The target is a DUF2513 domain-containing protein from Ligilactobacillus salivarius.

Target sequence: MTPENYFNLCNLLIKTINDFYIRDRDTLLLKIKNNDLIVTLSKEISPLMLEQQIDNILMDMINIGLINGSATSTKMRPIFTFRGLTSKGMEYISSINSNTIKNKMKKAIHDEGLPLTIPSLLKVLGKTIC

Starting nanobody, numbered sequentially along the chain: QVQLVESGGGLVQPGGSLRLSCAASGFTVSDAYMYWVRQAPGKGPEWLSHMLFGPSSAKYTDSVKGRFTISRDNAKNTLYLQMNSLKPDDTAVYYCVALIDDDPPELYWGQGTQVTVSS

This is the structural model for those sequences.
């Protein structure tokens, strides 16, 4: 997955949770199923790998404090509960709505050789807006 | 009107196989998050399997993994559960469940079909 596609996927997930008041994973996936990025990614990687990548991103966003919620391991898959965004999550959304800031973040990830993870995005976001 | 009608249940010996069908109307199964759920006598519901993007991404609870397979036929607007290597513990009412985006998203349940695994 390209850095741009990873970044756009993260943004789609957090914006969808915020804008539609999404409270769980299955509702989130249902809401985004027909989005052009999701359709494209499903063809480029398997649907199974795409779902795993989404689950990983959601877990990271909860753990690092962008999303107010929980992830509980079960025998089948993680169960996610979302209770909106934190103030840090709202700041993230405000930042990525600026094309200037978004492009600076993409360049910094590339130039620093950072992994495509939520901690790396937040590190780069902190440098870009300060 | 959304409707889910399960069929294919019955009495089967341990080690046997059954295929459950769920005929859907009022929505397209490929547009919904589809589930199979069972409820054994005196127990709470157990969510067995779910599928949104298709069979290759389907997930299963440990108790049925490797024995049960969820699938769909988009032309017939029908969801299936293939059940192999059936055990007495699989005795339950089996429900087809759909999460449909009616803004807001809502869950819809079928009436269920009885599966009994006994000698």

All structures and outcomes here are computed rather than measured, with each effect judged by comparing predicted interfaces.

## Round 1: L99K

L99K, in CDR3, is predicted to be advantageous and gives the new running best. Leucine rests against the target's Asp26 and Leu30. Lysine keeps that packing and adds a salt bridge to Asp24 and a hydrogen bond to Thr27 on the target. Its hydrocarbon stem and charged tip probably suit a site that is partly greasy and partly acidic.

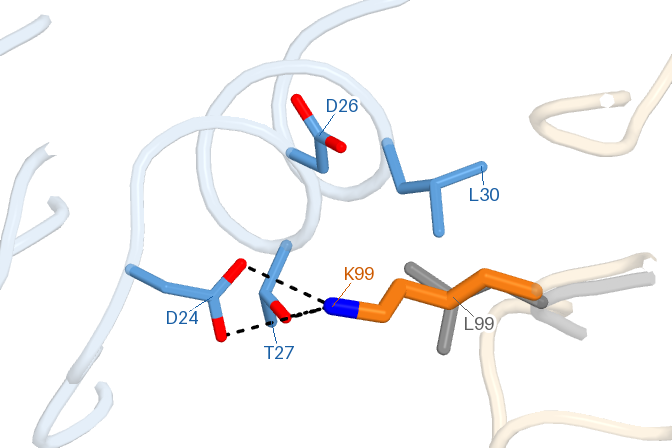
L99K, with the old side chain gray, the new one orange, and target residues Asp24, Asp26, Thr27 and Leu30 blue. In every panel, a dashed line is a polar contact in that particular model; some don't hold up in repeat predictions, and the text doesn't count them.

## Round 2: S57L

With S57L in CDR2, the nanobody is expected to be a weaker binder, so serine stays. Serine fits against the target's Pro47 and Leu48 and hydrogen-bonds to its Glu51. Leucine makes no lasting contact, which suggests that this spot favors a small polar group over hydrophobic bulk.

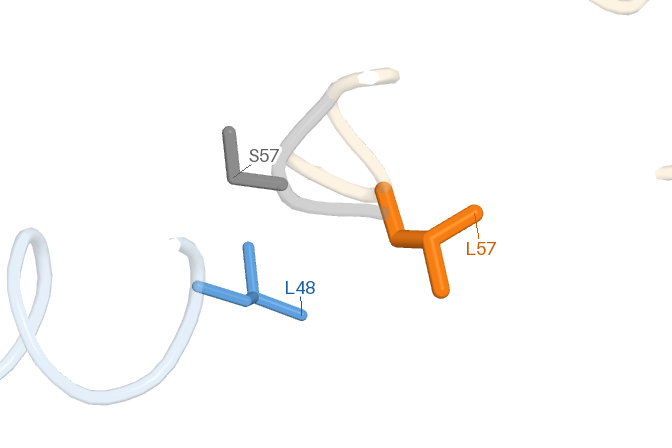
S57L near target Leu48, with the old binder laid onto the new pose.

## Round 3: F53Y and D101G

Together, F53Y in CDR2 and D101G in CDR3 are predicted to be severely damaging, and neither is kept. In the running best, Phe53 lies against the target's Lys33, Ile38, Pro47 and Glu51, while Asp101 pairs with target Lys31. The variant cannot be placed reliably on the target. A poorly accommodated hydroxyl or the missing charge could be responsible, but this round cannot separate them.

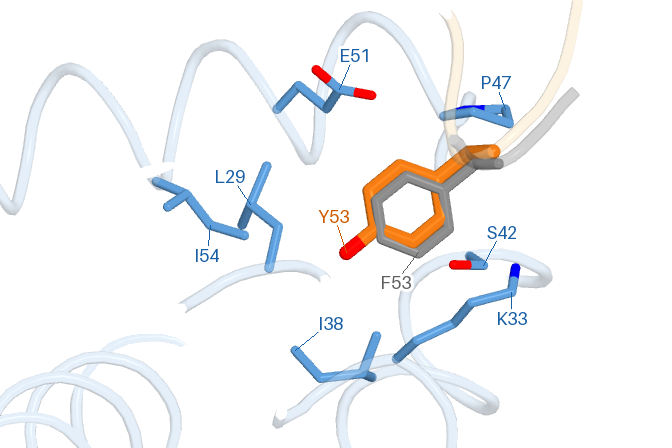
F53Y among target residues including Lys33, Ile38, Pro47 and Glu51.

## Round 4: Y33I and L52F

Combining Y33I in CDR1 with L52F in CDR2 is expected to give a much weaker binder, and both are dropped. The binder's Tyr33 hydrogen-bonds to target Arg25 and covers Asp26, Leu29 and Leu30, while its Leu52 meets target Leu29 and Lys33. No convincing complex emerges after the edits. Losing the tyrosine, crowding position 52 with a ring, or both may be the cause.

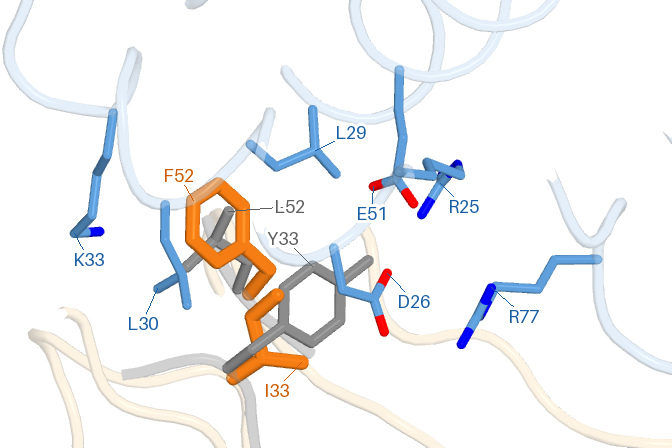
Y33I and L52F with target residues including Arg25, Asp26, Leu29, Leu30 and Lys33.

## Round 5: I100T

The CDR3 edit I100T is predicted to be tolerated, with no clear gain, so the running best keeps isoleucine. Either side chain only grazes the target's Leu30. Some contacts shift elsewhere, but position 100 seems to contribute little directly.

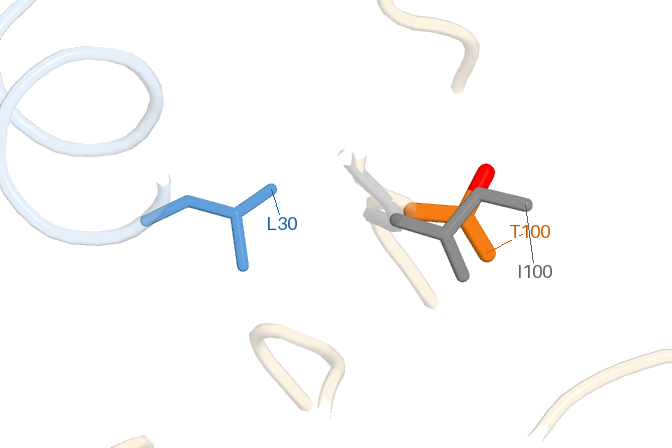
I100T beside target Leu30.

## Round 6: L52Y

L52Y is predicted to be damaging and is set aside. Tyrosine retains leucine's contacts with target Leu29 and Lys33, reaches Glu51, and adds hydrogen bonds involving backbone atoms. However, the binder's Arg72 now sits near the target's Lys33. Repulsion between them may offset the gains, though the local contacts alone do not explain the result.

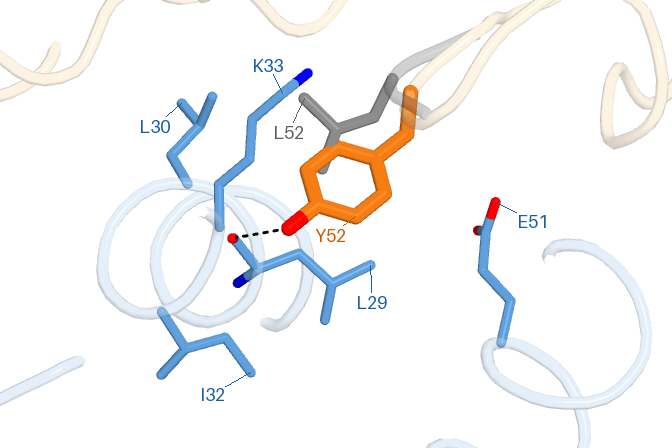
L52Y with target Leu29, Leu30, Ile32, Lys33 and Glu51.

## Round 7: H50M and D101W

A stronger binder is expected from H50M in CDR2 together with D101W, and both enter the running best. Methionine lies against the target's Met76 and Arg77 as histidine does, without the hydrogen bond to Arg77. Tryptophan gives up aspartate's salt bridge to target Lys31 and spreads across Phe20, Ile22, Thr27, Leu30 and Lys31.

The binder's Lys59 also gains a salt bridge to target Glu51 and leans on Arg77. The benefit could come from the broader packing or from this rearrangement, so the round credits neither edit alone.

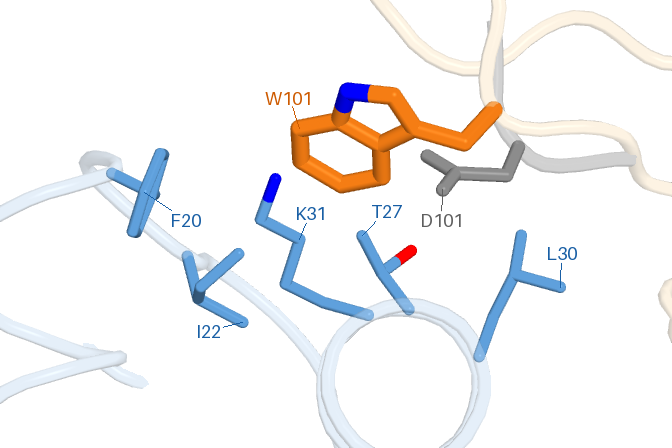
D101W with target Phe20, Ile22, Thr27, Leu30 and Lys31.

## Round 8: M50H and K99L

The reversions M50H and K99L are predicted to be highly damaging and are discarded. They remove the amine that pairs with target Asp24 and replace the methionine beside target Met76 and Arg77, and the variant has no dependable binding mode. The starting design docks with both His50 and Leu99, so the lost contacts do not fully explain so large a drop.

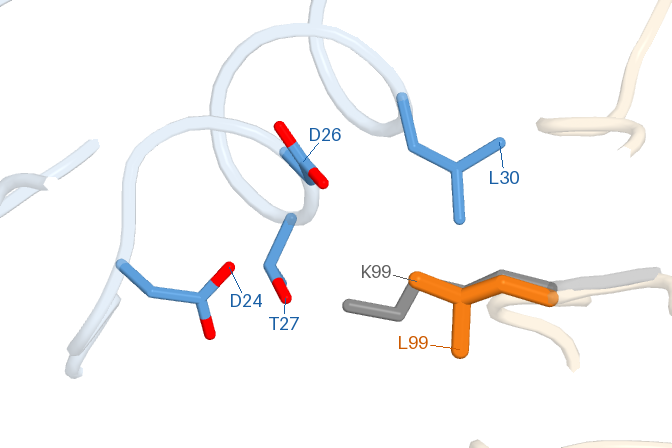
K99L near target Asp24, Asp26, Thr27 and Leu30, with the variant laid onto the earlier design's pose.

## Round 9: W101E

W101E is predicted to be tolerated, leaving binding about level, and tryptophan stays. Glutamate loses touch with the target's Phe20, Ile22 and Thr27, but still meets Leu30 and Lys31 and forms a salt bridge with the latter. Charge pairing and broad packing appear to be comparable ways of using this site.

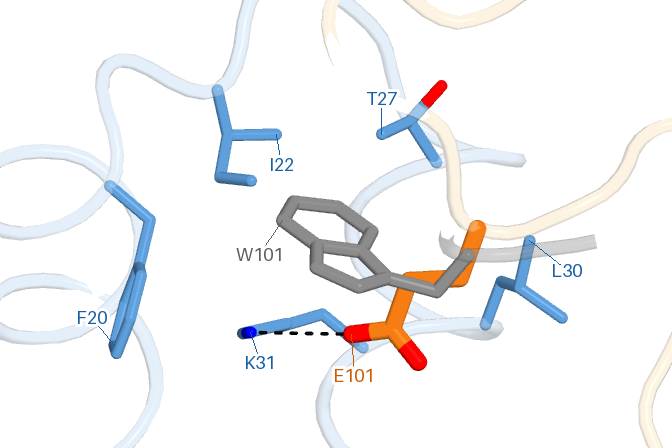
W101E with target Phe20, Ile22, Thr27, Leu30 and Lys31.

## Round 10: F53Q

The F53Q variant is expected to be a far weaker binder and goes no further. Phenylalanine sits among the target's Lys33, Ile38, Pro47 and Glu51, whereas with glutamine the docking becomes uncertain. A flexible polar amide probably cannot replace a flat hydrophobic ring against these side chains' carbon atoms.

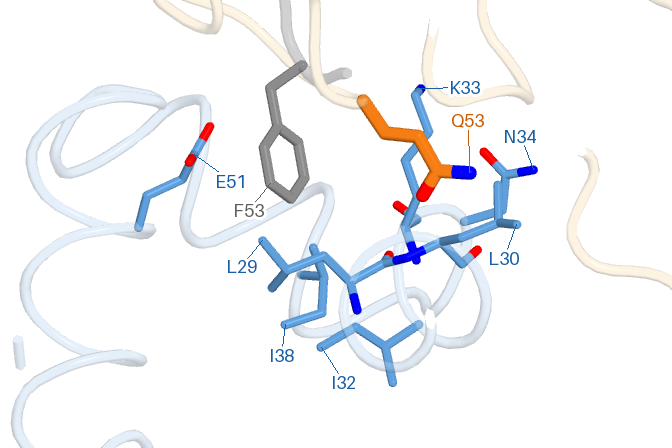
F53Q near target residues including Lys33, Ile38 and Glu51, with the variant superposed on the earlier design's pose.

## Round 11: S30D

In CDR1, S30D is predicted to be advantageous and joins the running best. The backbone at this position already hydrogen-bonds to the target's Lys33. Aspartate preserves that bond and adds a salt bridge to the same lysine. With no other contact changing, the new charge pair is the likely source of the gain.

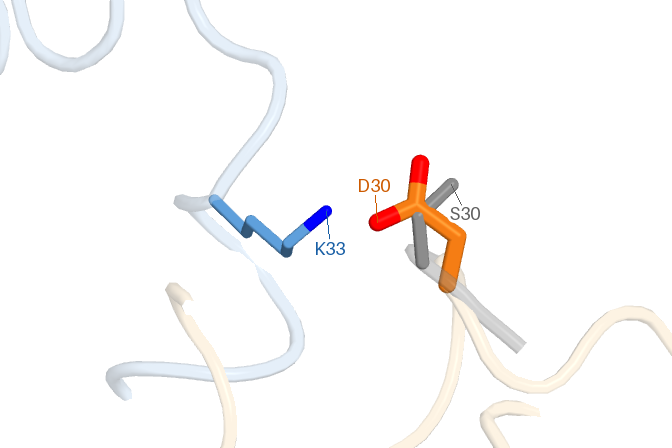
S30D beside target Lys33.

## Round 12: K99G

A much weaker binder is expected with K99G, so lysine remains. Glycine has no side chain to pair with the target's Asp24, hydrogen-bond to Thr27 or cover Leu30, and it may also loosen CDR3. The variant yields no trustworthy complex, consistent with Lys99 acting as an anchor for the binder.

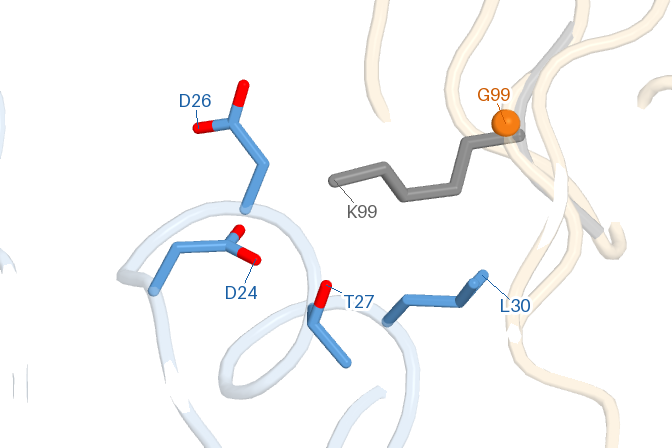
K99G near target Asp24, Asp26, Thr27 and Leu30, with the variant overlaid on the earlier design's pose.

## Round 13: P105V

P105V, further along CDR3, is predicted to be damaging and is not adopted. Proline rests on the target's Thr27, while valine finds no consistent partner. The binder's Lys99 also loses its salt bridge to target Asp24, and the binder's Glu106 ends up near that same negative charge. Proline may therefore help hold the loop in a shape that matches the target's charges.

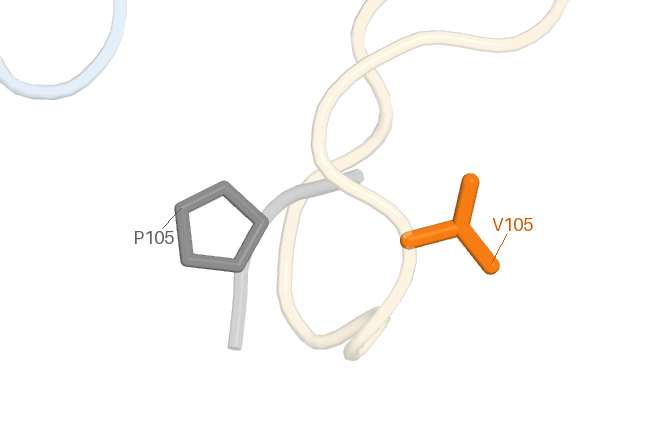
P105V, with the old binder laid onto the new pose and no target residue near enough to draw.

## Round 14: F53Y

On its own, F53Y is predicted to be severely damaging, and phenylalanine is retained. Just a hydroxyl is added to the ring that meets target Lys33, Ile38, Pro47 and Glu51, yet the nanobody can no longer be positioned with confidence. The site may lack room or a partner for that polar group. This edit could also account for round 3, although that does not show D101G to be harmless.

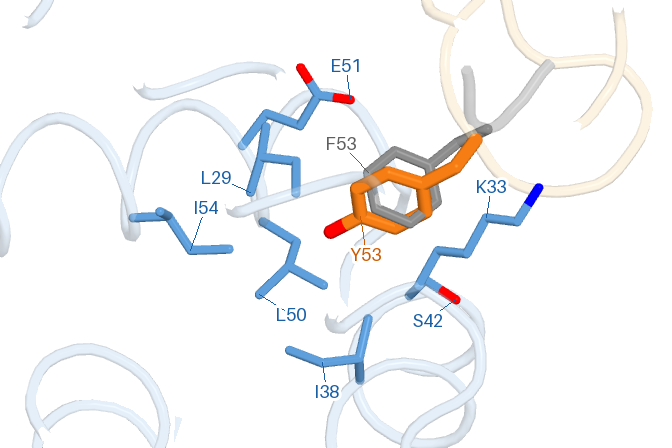
F53Y among target residues including Lys33, Ile38, Leu50, Glu51 and Ile54.

## Round 15: Y35R and K59F

Y35R in CDR1 plus K59F in CDR2 is expected to make a far weaker binder, and the running best stands. The binder's Tyr35 hydrogen-bonds to target Asp26. Its Lys59 pairs with target Glu51 and lies along Met76 and Arg77, despite the like charge of Arg25 nearby. The variant's placement is too uncertain to read new contacts, and either edit could be responsible.

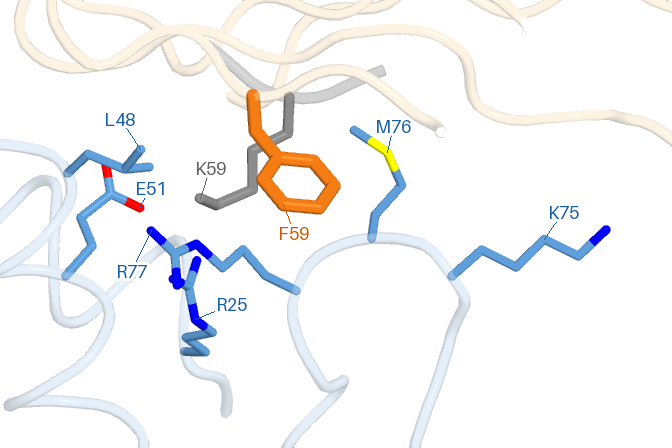
K59F with target residues including Arg25, Glu51, Met76 and Arg77.

## Round 16: Y33R

Y33R is predicted to be damaging, so tyrosine stays. Arginine forms salt bridges with the target's Asp26 and Glu51, but replaces the hydrogen bond to target Arg25 with a close approach of positive charges. The binder's Leu52 also loses its packing against target Leu29, Leu30 and Lys33. Those costs plausibly outweigh the new charge pairs.

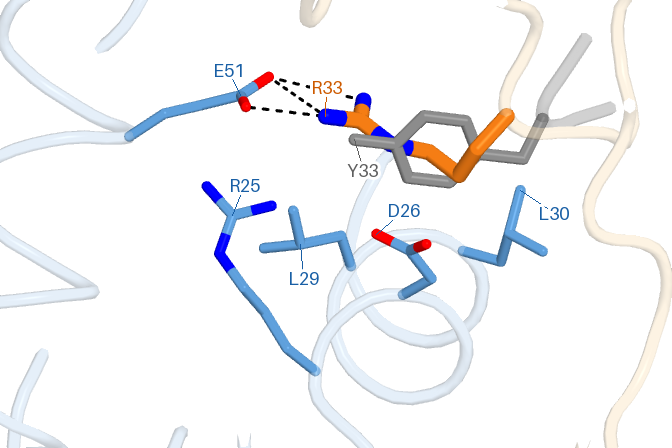
Y33R with target Arg25, Asp26, Leu29, Leu30 and Glu51.

## Round 17: M50H and W101E

With M50H and W101E together, the design is expected to be a weaker binder, and neither is carried forward. Histidine regains its hydrogen bond to target Arg77, and glutamate trades tryptophan's wider packing for a salt bridge to target Lys31. Meanwhile, the binder's Lys59 loses its hold on target Glu51 and Arg77. Since W101E makes little difference in round 9, suspicion falls on position 50.

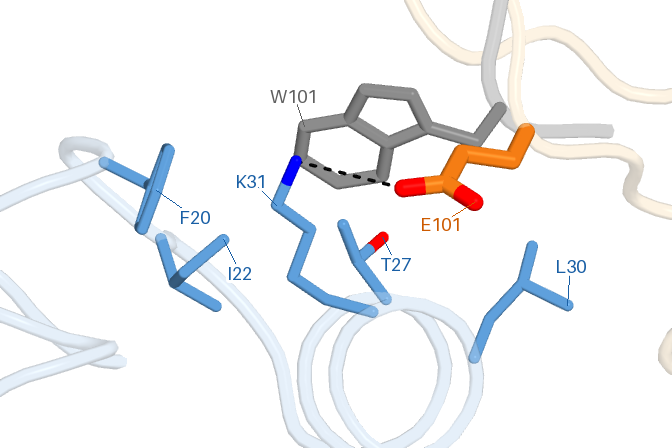
W101E beside target Phe20, Ile22, Thr27, Leu30 and Lys31.

## Round 18: M50H

M50H alone is predicted to be damaging, and methionine is kept. Both residues touch the target's Met76 and Arg77, and histidine even adds a hydrogen bond. But the binder's Lys59 again loses its contacts with target Glu51 and Arg77, while moving clear of Arg25. Methionine's advantage may thus be indirect, letting the neighboring lysine settle against the target.

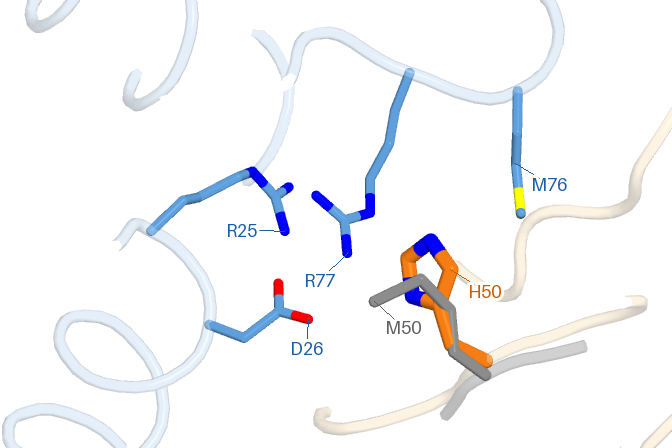
M50H with target Arg25, Asp26, Met76 and Arg77.

## The final design and what the target favors

The best design overall carries S30D, H50M, L99K and D101W. It is expected to be a much stronger binder than the starting nanobody, though its interface is predicted with only moderate confidence.

Final sequence: QVQLVESGGGLVQPGGSLRLSCAASGFTVDDAYMYWVRQAPGKGPEWLSMMLFGPSSAKYTDSVKGRFTISRDNAKNTLYLQMNSLKPDDTAVYYCVAKIWDDPPELYWGQGTQVTVSS

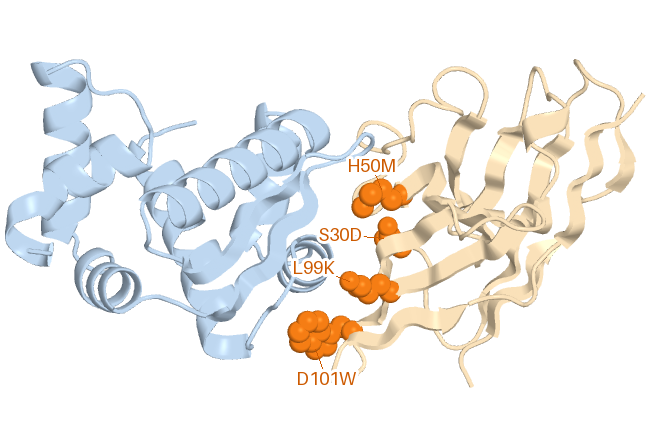
The final complex, with the target pale blue, the binder pale orange and the side chains that differ from the start as orange spheres.

The predictions most clearly favor phenylalanine at binder position 53, against the target's Ile38 and Pro47, and lysine at 99, reaching target Asp24 and Thr27. They also favor aspartate at 30 to pair with target Lys33, and methionine over histidine at 50, beside target Met76 and Arg77. Position 101 accepts either a broad tryptophan or a glutamate that pairs with target Lys31, and position 100 takes isoleucine or threonine about equally.

Around these, the predictions favor keeping the binder's aromatic Tyr33, aliphatic Leu52, small polar Ser57 and rigid Pro105. Its Tyr35 and Lys59 also look worth keeping, although they are only ever changed together.

The changes predicted to weaken binding are polar groups at 53, glycine at 99, a bulky ring at 52, leucine at 57, arginine at 33 and valine at 105. Extra hydrogen bonds and salt bridges seem not to pay here when they displace a neighbor or bring like charges together.